# Tuning a nanobody against a RelE/ParE family toxin

The target, a type II toxin-antitoxin system RelE/ParE family toxin from Prevotellaceae: MVKILLLTPFKEVYRDIATYTLNEYGKTTLRKFTEEFTNITRRLADYPTSSPEEPLLKKLSHRYRSIIFRKNFKIIYRYEETSKVILLVDIWDMRMSTQNLMKKFKKKDCNK

The starting binder, a 120-residue nanobody: QVQLVESGGGMVQPGGSLRLSCAASGFTFSLFDMSWVRRAPGKGPEWVSSIDFSGSDILYADSVKGRFTISRDNAKNTLYLQMNSLKPEDTALYYCAKIHTRGGRRTVDWGQGTQVTVSS

This is the structural model for those sequences.
């Protein structure tokens, strides 16, 4: 079975989005948010390469993939085939400009 | 405000078992990594075990591997430590710790601790 690891930058963004969700929409909505994330991780563990490669990250050294989460978000991940580990790297708010998303992502990737 | 309340300590003979609990409030428990840390008499703090907020990434100190099991129940806002095959060197004040990492900076909130005493 493929192991899922949440990198620290991913956890920071996840927490920010989850906190906003709780504060603006309440505990019931946060529960649905959490359930959808759990279902995504289960699906990725079964089918690690079924999601498309992320076009905005095509020129980077790693093969990054993305999957839609909660309508307006994308989870950015990569699959390390040799170790059979999925690394969850980032969550993008697709309402942000492409330029801002790339700027933030490149800084995180350079630092790790 | 963050509150962490440990319980389940006590006196037990070598080879015995205890289950520690940590009741968390004042923050969204399910979004934070948690740890157990212990302090033996006259010694500094020693990390025991950690569990990430998803429950999938668990680590143990070598001195407790195979004997202690960390777990969490996010629905009950509770962290657990099952301690089996206890030894006199496990005698310590056991603390629950909330870990928050942001931009490379790490902050820790502690409970008051629960005493574990292993002696014949």
């Amino acid at each position: 079975m493929v192991k899922i690891l949440l990198l620290t930058p991913f956890k920071e963004v996840y927490r920010d989005i989850a906190t906003y969700t709780l504060n603006e929409y309440g505990k019931t909505t946060l529960r649905k948010f959490t359930e959808e994330f759990t279902n995504i991780t289960r699906r990725l563990a079964d089918y690690p390469t079924s999601s498309p490669e992320e076009p905005l990250l095509k020129k980077l050294s790693h093969r990054y993939r993305s999957i839609i989460f909660r309508k307006n978000f994308k989870i950015i991940y990569r699959y390390e085939e040799t170790s059979k580990v999925i690394l969850l790297v980032d969550i993008w708010d697709m309402r942000m400009s492409t330029q801002n998303l790339m700027k933030k992502f490149k800084k995180k990737d350079c630092n790790k | 405000q963050v509150q962490l309340v440990e319980s389940g300590g006590g006196m037990v003979q070598p080879g015995g078992s205890l289950r520690l609990s940590c009741a968390a409030s004042g923050f969204t428990f399910s979004l934070f990594d948690m740890s157990w840390v212990r302090r033996a008499p006259g010694k500094g703090p020693e990390w025991v075990s950690s569990i990430d907020f998803s429950g999938s990434d668990i680590l143990y100190a070598d001195s407790v591997k195979g004997r202690f099991t960390i777990s969490r129940d996010n629905a009950k806002n509770t962290l657990y430590l099952q301690m089996n095959s206890l030894k006199p060197e496990d005698t310590a004040l056991y603390y629950c710790a909330k870990i928050h990492t942001r931009g490379g900076r790490r902050t820790v909130d502690w409970g008051q601790g629960t005493q574990v005493t292993v002696s014949s």

The site combines a target strand (Lys3 to Leu6) with helical surfaces spanning Lys11 to Leu22 and Leu30 to Thr41. The nanobody approaches with its three binding loops, CDR1, CDR2 and CDR3. Numbering is sequential along each chain and follows no antibody scheme.

All structures and outcomes here are computed, not measured, so real binding may differ.

## Trial 1: H100F

Problem: Binder His100, in CDR3, rests against target Arg15. What does H100F do to the strength of the complex?

Solution: Nothing notable is predicted, and the starting design remains the running best. Phe100 also rests on Arg15, suggesting that either ring serves.

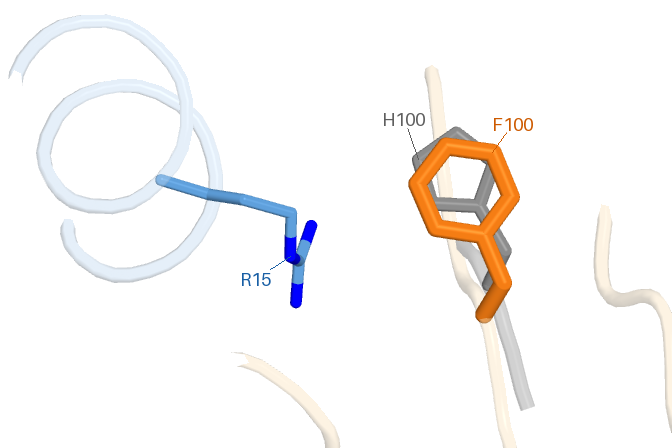
H100F beside target Arg15, with the old side chain gray, the new one orange and target residues blue. These views use one predicted model apiece and draw its polar contacts as dashes; some don't hold up in repeat predictions, and the text doesn't count them.

## Trial 2: F53D

Problem: Binder Phe53, in CDR2, nestles against target Leu6, Lys11 and Tyr14. Which way does affinity move with F53D?

Solution: Sharply downward, in the prediction. No reliable binding arrangement emerges, probably because a short, charged side chain suits this largely nonpolar patch poorly.

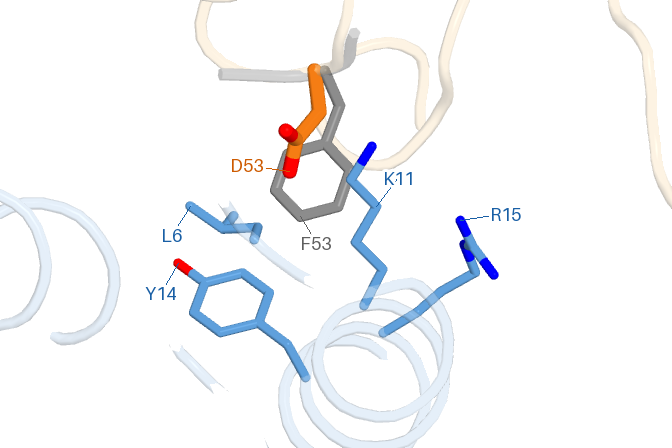
F53D overlaid on the earlier pose, near target Leu6, Lys11 and Tyr14.

## Trial 3: T28G+L31I+F53V

Problem: In CDR1, binder Thr28 grazes target Leu22 and Leu30, while binder Leu31 lies against target Tyr14, Arg15 and Ala18. Predict how T28G+L31I+F53V, which also removes the Phe53 ring, affects complex formation.

Solution: It is predicted to be strongly disfavoured. The nanobody cannot be placed with confidence, and no single replacement can be blamed.

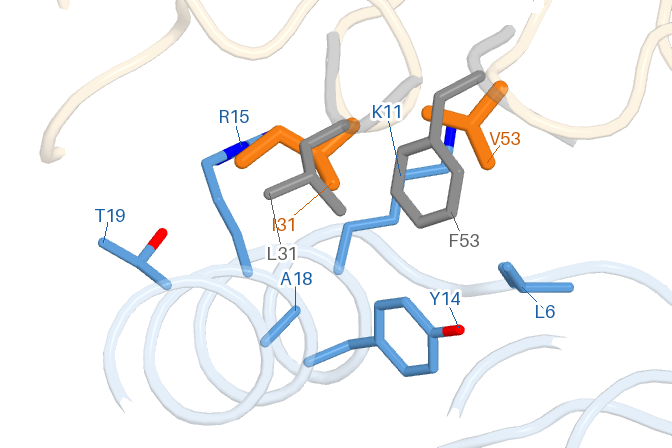
L31I and F53V overlaid on the earlier pose, near target Leu6, Tyr14 and Ala18.

## Trial 4: F53Y

Problem: F53Y adds a hydroxyl to the binder ring that meets target Leu6, Lys11 and Tyr14. What happens to the strength of the complex?

Solution: The modelled complex weakens greatly and has no dependable pose. The hydroxyl may lack room, or may be buried without a hydrogen-bond partner.

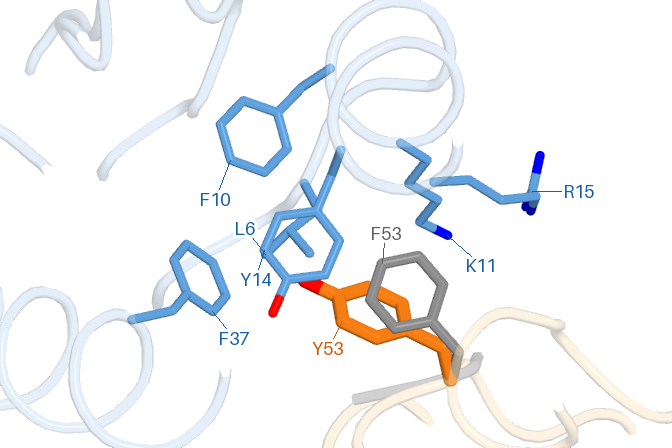
F53Y overlaid on the earlier pose, near target Leu6, Phe10, Lys11 and Tyr14.

## Trial 5: R102G

Problem: Binder Arg102, in CDR3, leans on target Glu12 and forms a salt bridge with target Asp16. Where does R102G take affinity?

Solution: Predicted affinity falls steeply, and the pose becomes uncertain. Glycine offers these acidic residues no positive charge and may also loosen the loop.

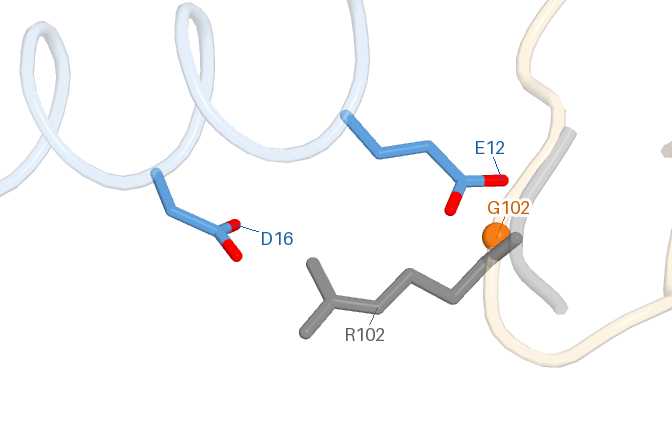
R102G beside target Glu12 and Asp16.

## Trial 6: S54L

Problem: Binder Ser54, in CDR2, only brushes target Leu6. Predict the effect of S54L on complex formation.

Solution: It is predicted to be favoured, and S54L joins the running best. Leu54 reaches target Ile4, Leu6, Phe37 and Thr41, probably burying nonpolar surface between strand and helix that serine leaves uncovered. Elsewhere, binder Asp57 gains a salt bridge to target Lys3, while binder Asp52 loses its bridge to target Lys11.

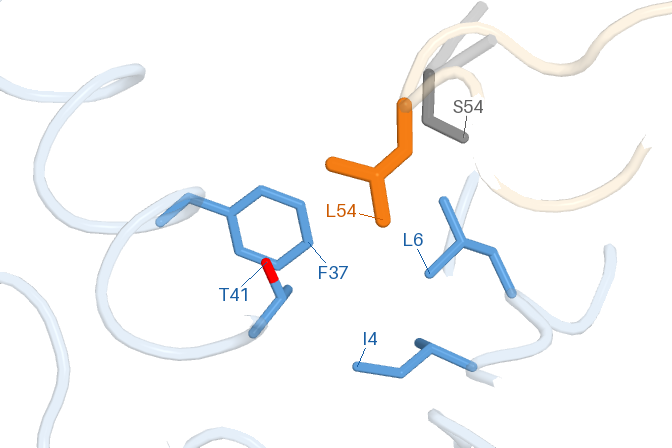
S54L among target Ile4, Leu6, Phe37 and Thr41.

## Trial 7: S30N+R105K+R106K

Problem: Binder Ser30 in CDR1, and Arg105 and Arg106 in CDR3, make no lasting contact with the target. What does S30N+R105K+R106K do to the complex?

Solution: It strengthens the modelled complex, and all three replacements carry forward. Asn30 lightly touches target Thr34, while neither lysine finds a steady partner. These contacts do not clearly explain the gain or single out its source.

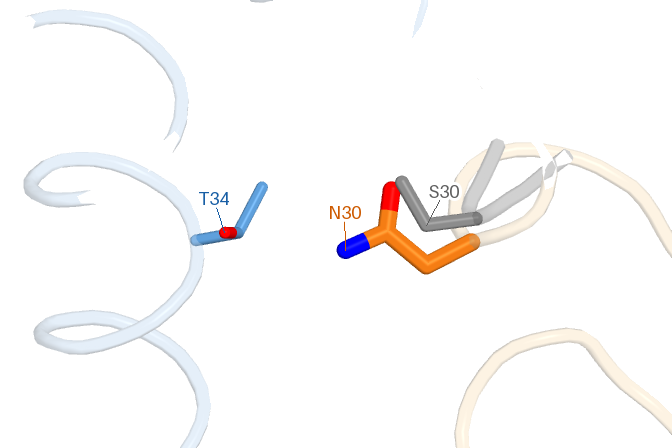
S30N beside target Thr34.

## Trial 8: F53L

Problem: Binder Phe53 still sits against target Leu6, Lys11 and Tyr14. Which way does affinity move with F53L?

Solution: Upward, by prediction, and F53L enters the running best. Leu53 keeps the same partners. Binder Thr28 now settles against target Leu30, while binder His100 leaves target Arg15. Leucine may fill the patch while letting neighbouring residues seat more comfortably.

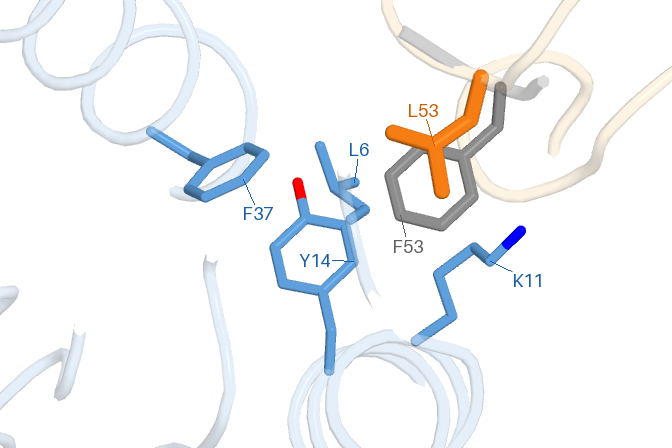
F53L among target Leu6, Lys11, Tyr14 and Phe37.

## Trial 9: D33Q+L54V+R102K

Problem: Binder Asp33 (CDR1) and Arg102 form salt bridges with target Lys11 and Asp16 respectively, and binder Leu54 covers the patch around target Phe37. Predict how D33Q+L54V+R102K affects complex formation.

Solution: It is predicted to be heavily disfavoured. Gln33 hardly reaches Lys11, Val54 retains only Phe37, and Lys102 keeps the bridge to Asp16. The lost charge pair and reduced packing are both plausible causes, but cannot be separated here.

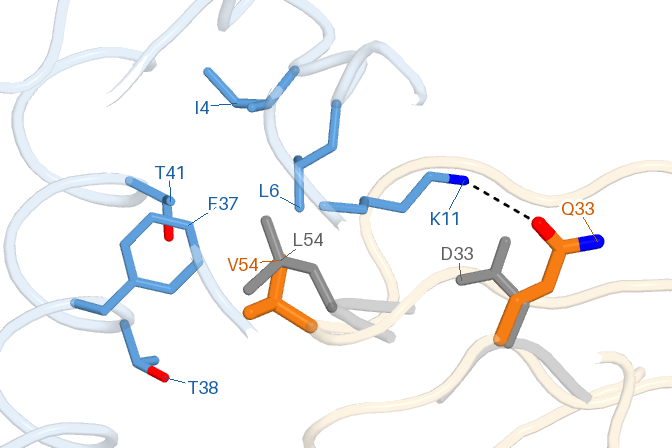
L54V and D33Q near target Ile4, Leu6, Lys11 and Phe37.

## Trial 10: L53V

Problem: Binder Leu53 contacts target Leu6, Lys11 and Tyr14. What does L53V do to the strength of the complex?

Solution: It is expected to weaken it severely. Val53 merely skims Leu6, and binder Thr28 loses target Leu30. Valine is nonpolar but seems too short to fill the space.

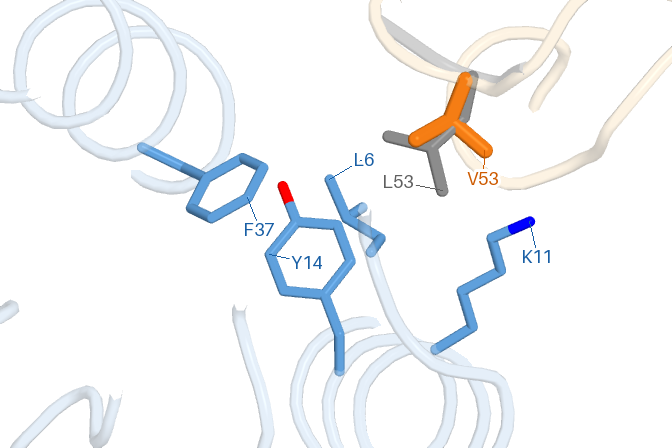
L53V among target Leu6, Lys11, Tyr14 and Phe37.

## Trial 11: L54F

Problem: Binder Leu54 fits against target Ile4, Leu6, Phe37 and Thr41. In which direction does L54F move affinity?

Solution: Far downward, as computed. Phe54 keeps all these partners except Ile4, but binder Thr28 and Asn30 lose their respective holds on target Leu30 and Thr34. The bulkier ring may shift the nanobody enough to unseat part of CDR1.

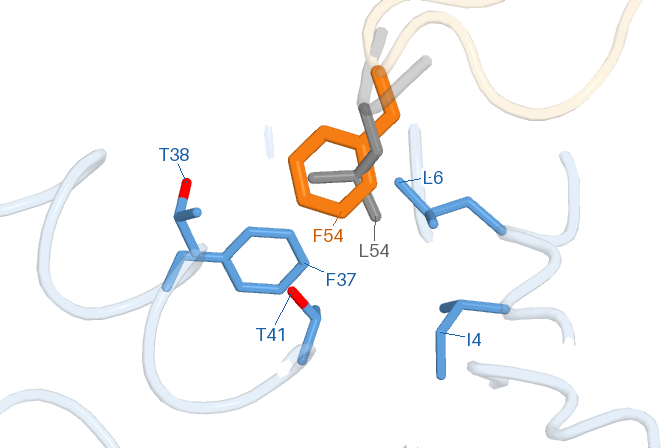
L54F among target Ile4, Leu6, Phe37 and Thr41.

## Trial 12: L31F

Problem: Binder Leu31 lies against target Tyr14, Arg15 and Ala18, with a backbone hydrogen bond to Arg15. Predict the effect of L31F on complex formation.

Solution: It is predicted to be strongly disfavoured. Phe31 keeps those contacts and adds target Leu30, and binder Asp33 gains packing against target Lys11. However, binder Thr28 and Asn30 again lose their partners, so the ring may gain its contact at its neighbours' expense.

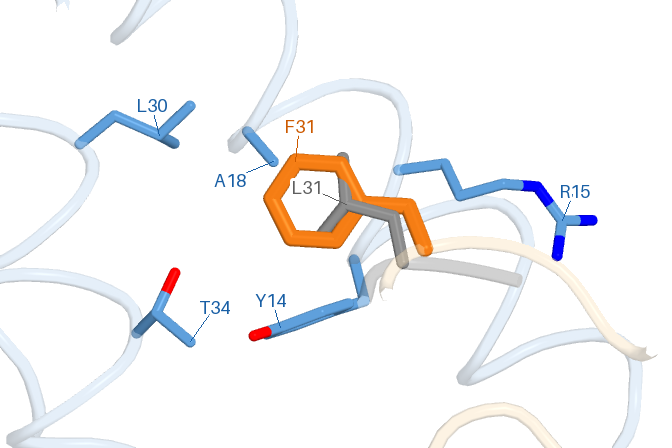
L31F among target Tyr14, Arg15, Ala18 and Leu30.

## Trial 13: L31I+F32K+D33R

Problem: Binder Leu31 and Phe32 both touch target Arg15, and binder Asp33 pairs with target Lys11. What does L31I+F32K+D33R do to the complex?

Solution: It greatly weakens the predicted complex, leaving no trustworthy pose. New positive charges facing Arg15 and Lys11 probably cause repulsion, though each replacement's share is unknown.

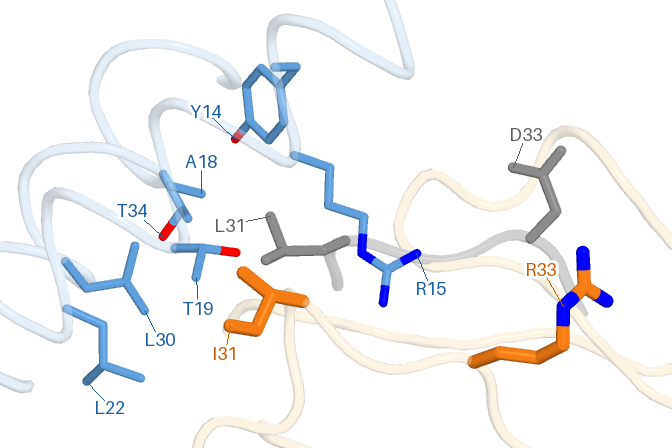
L31I and D33R with target Tyr14, Arg15 and Ala18.

## Trial 14: F32D

Problem: The ring of binder Phe32 rests on target Arg15. Which way does affinity move with F32D?

Solution: Predicted affinity drops. Despite its opposite charge, Asp32 only grazes Arg15, and binder Thr28 loses target Leu30. A broad ring apparently serves better here than a short acid that forms no salt bridge.

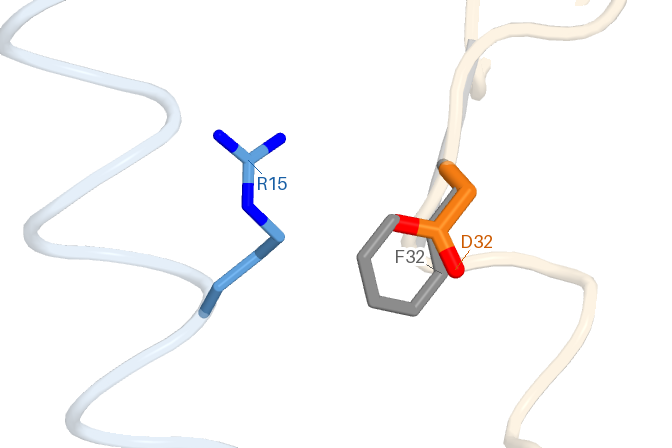
F32D beside target Arg15.

## Trial 15: L31M

Problem: Binder Leu31 meets target Tyr14, Arg15 and Ala18. Predict how L31M affects complex formation.

Solution: It is predicted to be disfavoured. Met31 keeps those partners and the backbone hydrogen bond, and adds target Phe33, so the contacts do not explain the decline. Holding flexible methionine still may carry a cost.

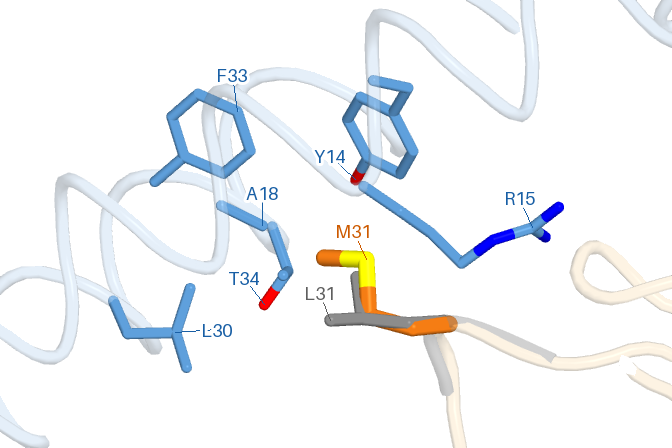
L31M among target Tyr14, Arg15, Ala18 and Phe33.

## Trial 16: L53G

Problem: Binder Leu53 sits among target Leu6, Lys11 and Tyr14. What does L53G do to the strength of the complex?

Solution: The computed complex is far weaker, with no settled placement. Glycine presumably leaves the patch empty, in keeping with the poor showing of valine.

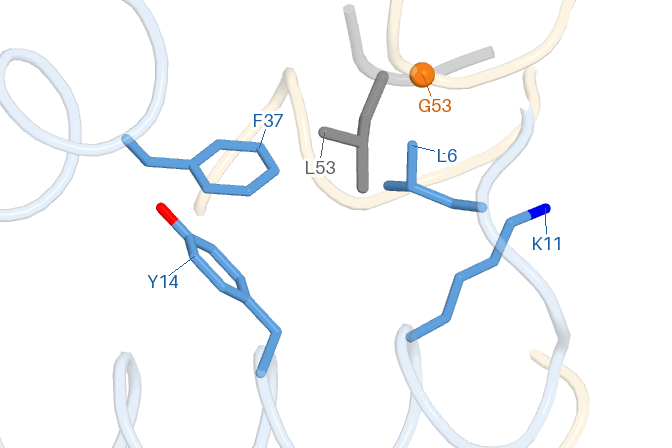
L53G among target Leu6, Lys11, Tyr14 and Phe37.

## Trial 17: R102K

Problem: Binder Arg102 forms a salt bridge with target Asp16. Where does affinity move with R102K alone?

Solution: Predicted affinity stays about where it is, and the running best keeps arginine. Lys102 preserves the bridge, suggesting that positive charge is what matters. This points to D33Q, L54V or both as the trouble in trial 9.

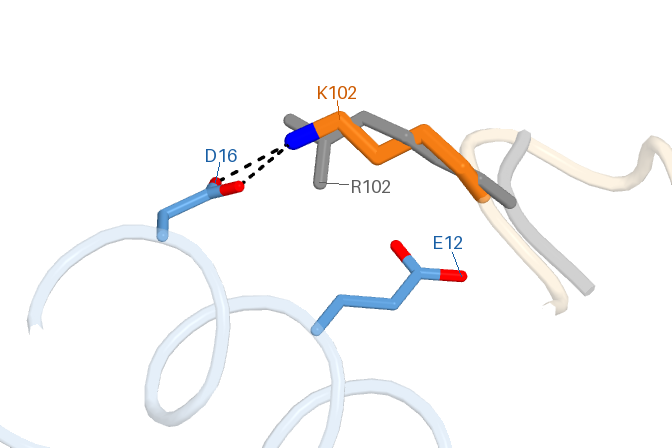
R102K beside target Glu12 and Asp16.

## The final design: S30N+F53L+S54L+R105K+R106K

The overall best, from trial 8, is predicted to bind far better than the starting design: QVQLVESGGGMVQPGGSLRLSCAASGFTFNLFDMSWVRRAPGKGPEWVSSIDLLGSDILYADSVKGRFTISRDNAKNTLYLQMNSLKPEDTALYYCAKIHTRGGKKTVDWGQGTQVTVSS

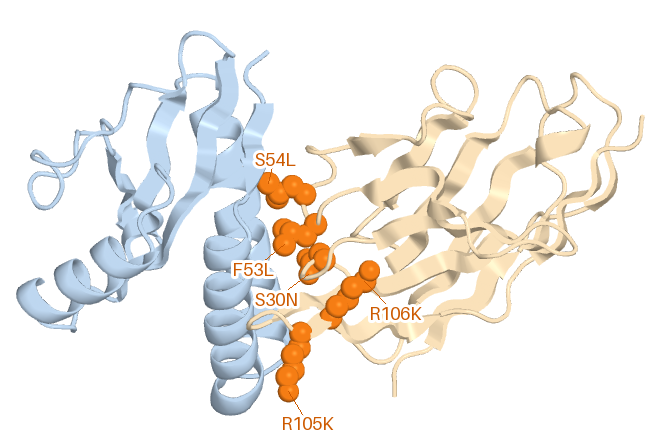
The final complex, with the target pale blue, the binder pale orange and side chains that differ from the start as orange spheres.

## What this target wants

The predictions favour leucine at three binder positions: 31 against target Tyr14, Arg15 and Ala18; 53 against target Leu6, Lys11 and Tyr14; and 54 against target Ile4, Leu6, Phe37 and Thr41.

Around this nonpolar core, they favour a ring at binder position 32 against target Arg15, and arginine or lysine at 102 facing target Asp16. The best model also pairs binder Asp33 with target Lys11 and binder Asp57 with target Lys3, rests binder Thr28 on target Leu30, and hydrogen-bonds binder Asn30 to target Thr34, although no trial isolates these contacts.

On the binder, the predictions argue against short or polar side chains at 53, phenylalanine at 31 or 54, methionine at 31, aspartate at 32, glycine at 102 and, less certainly, positive charges at 32 and 33. Fit appears to matter more than bulk, since touching an extra target residue can still lower predicted affinity.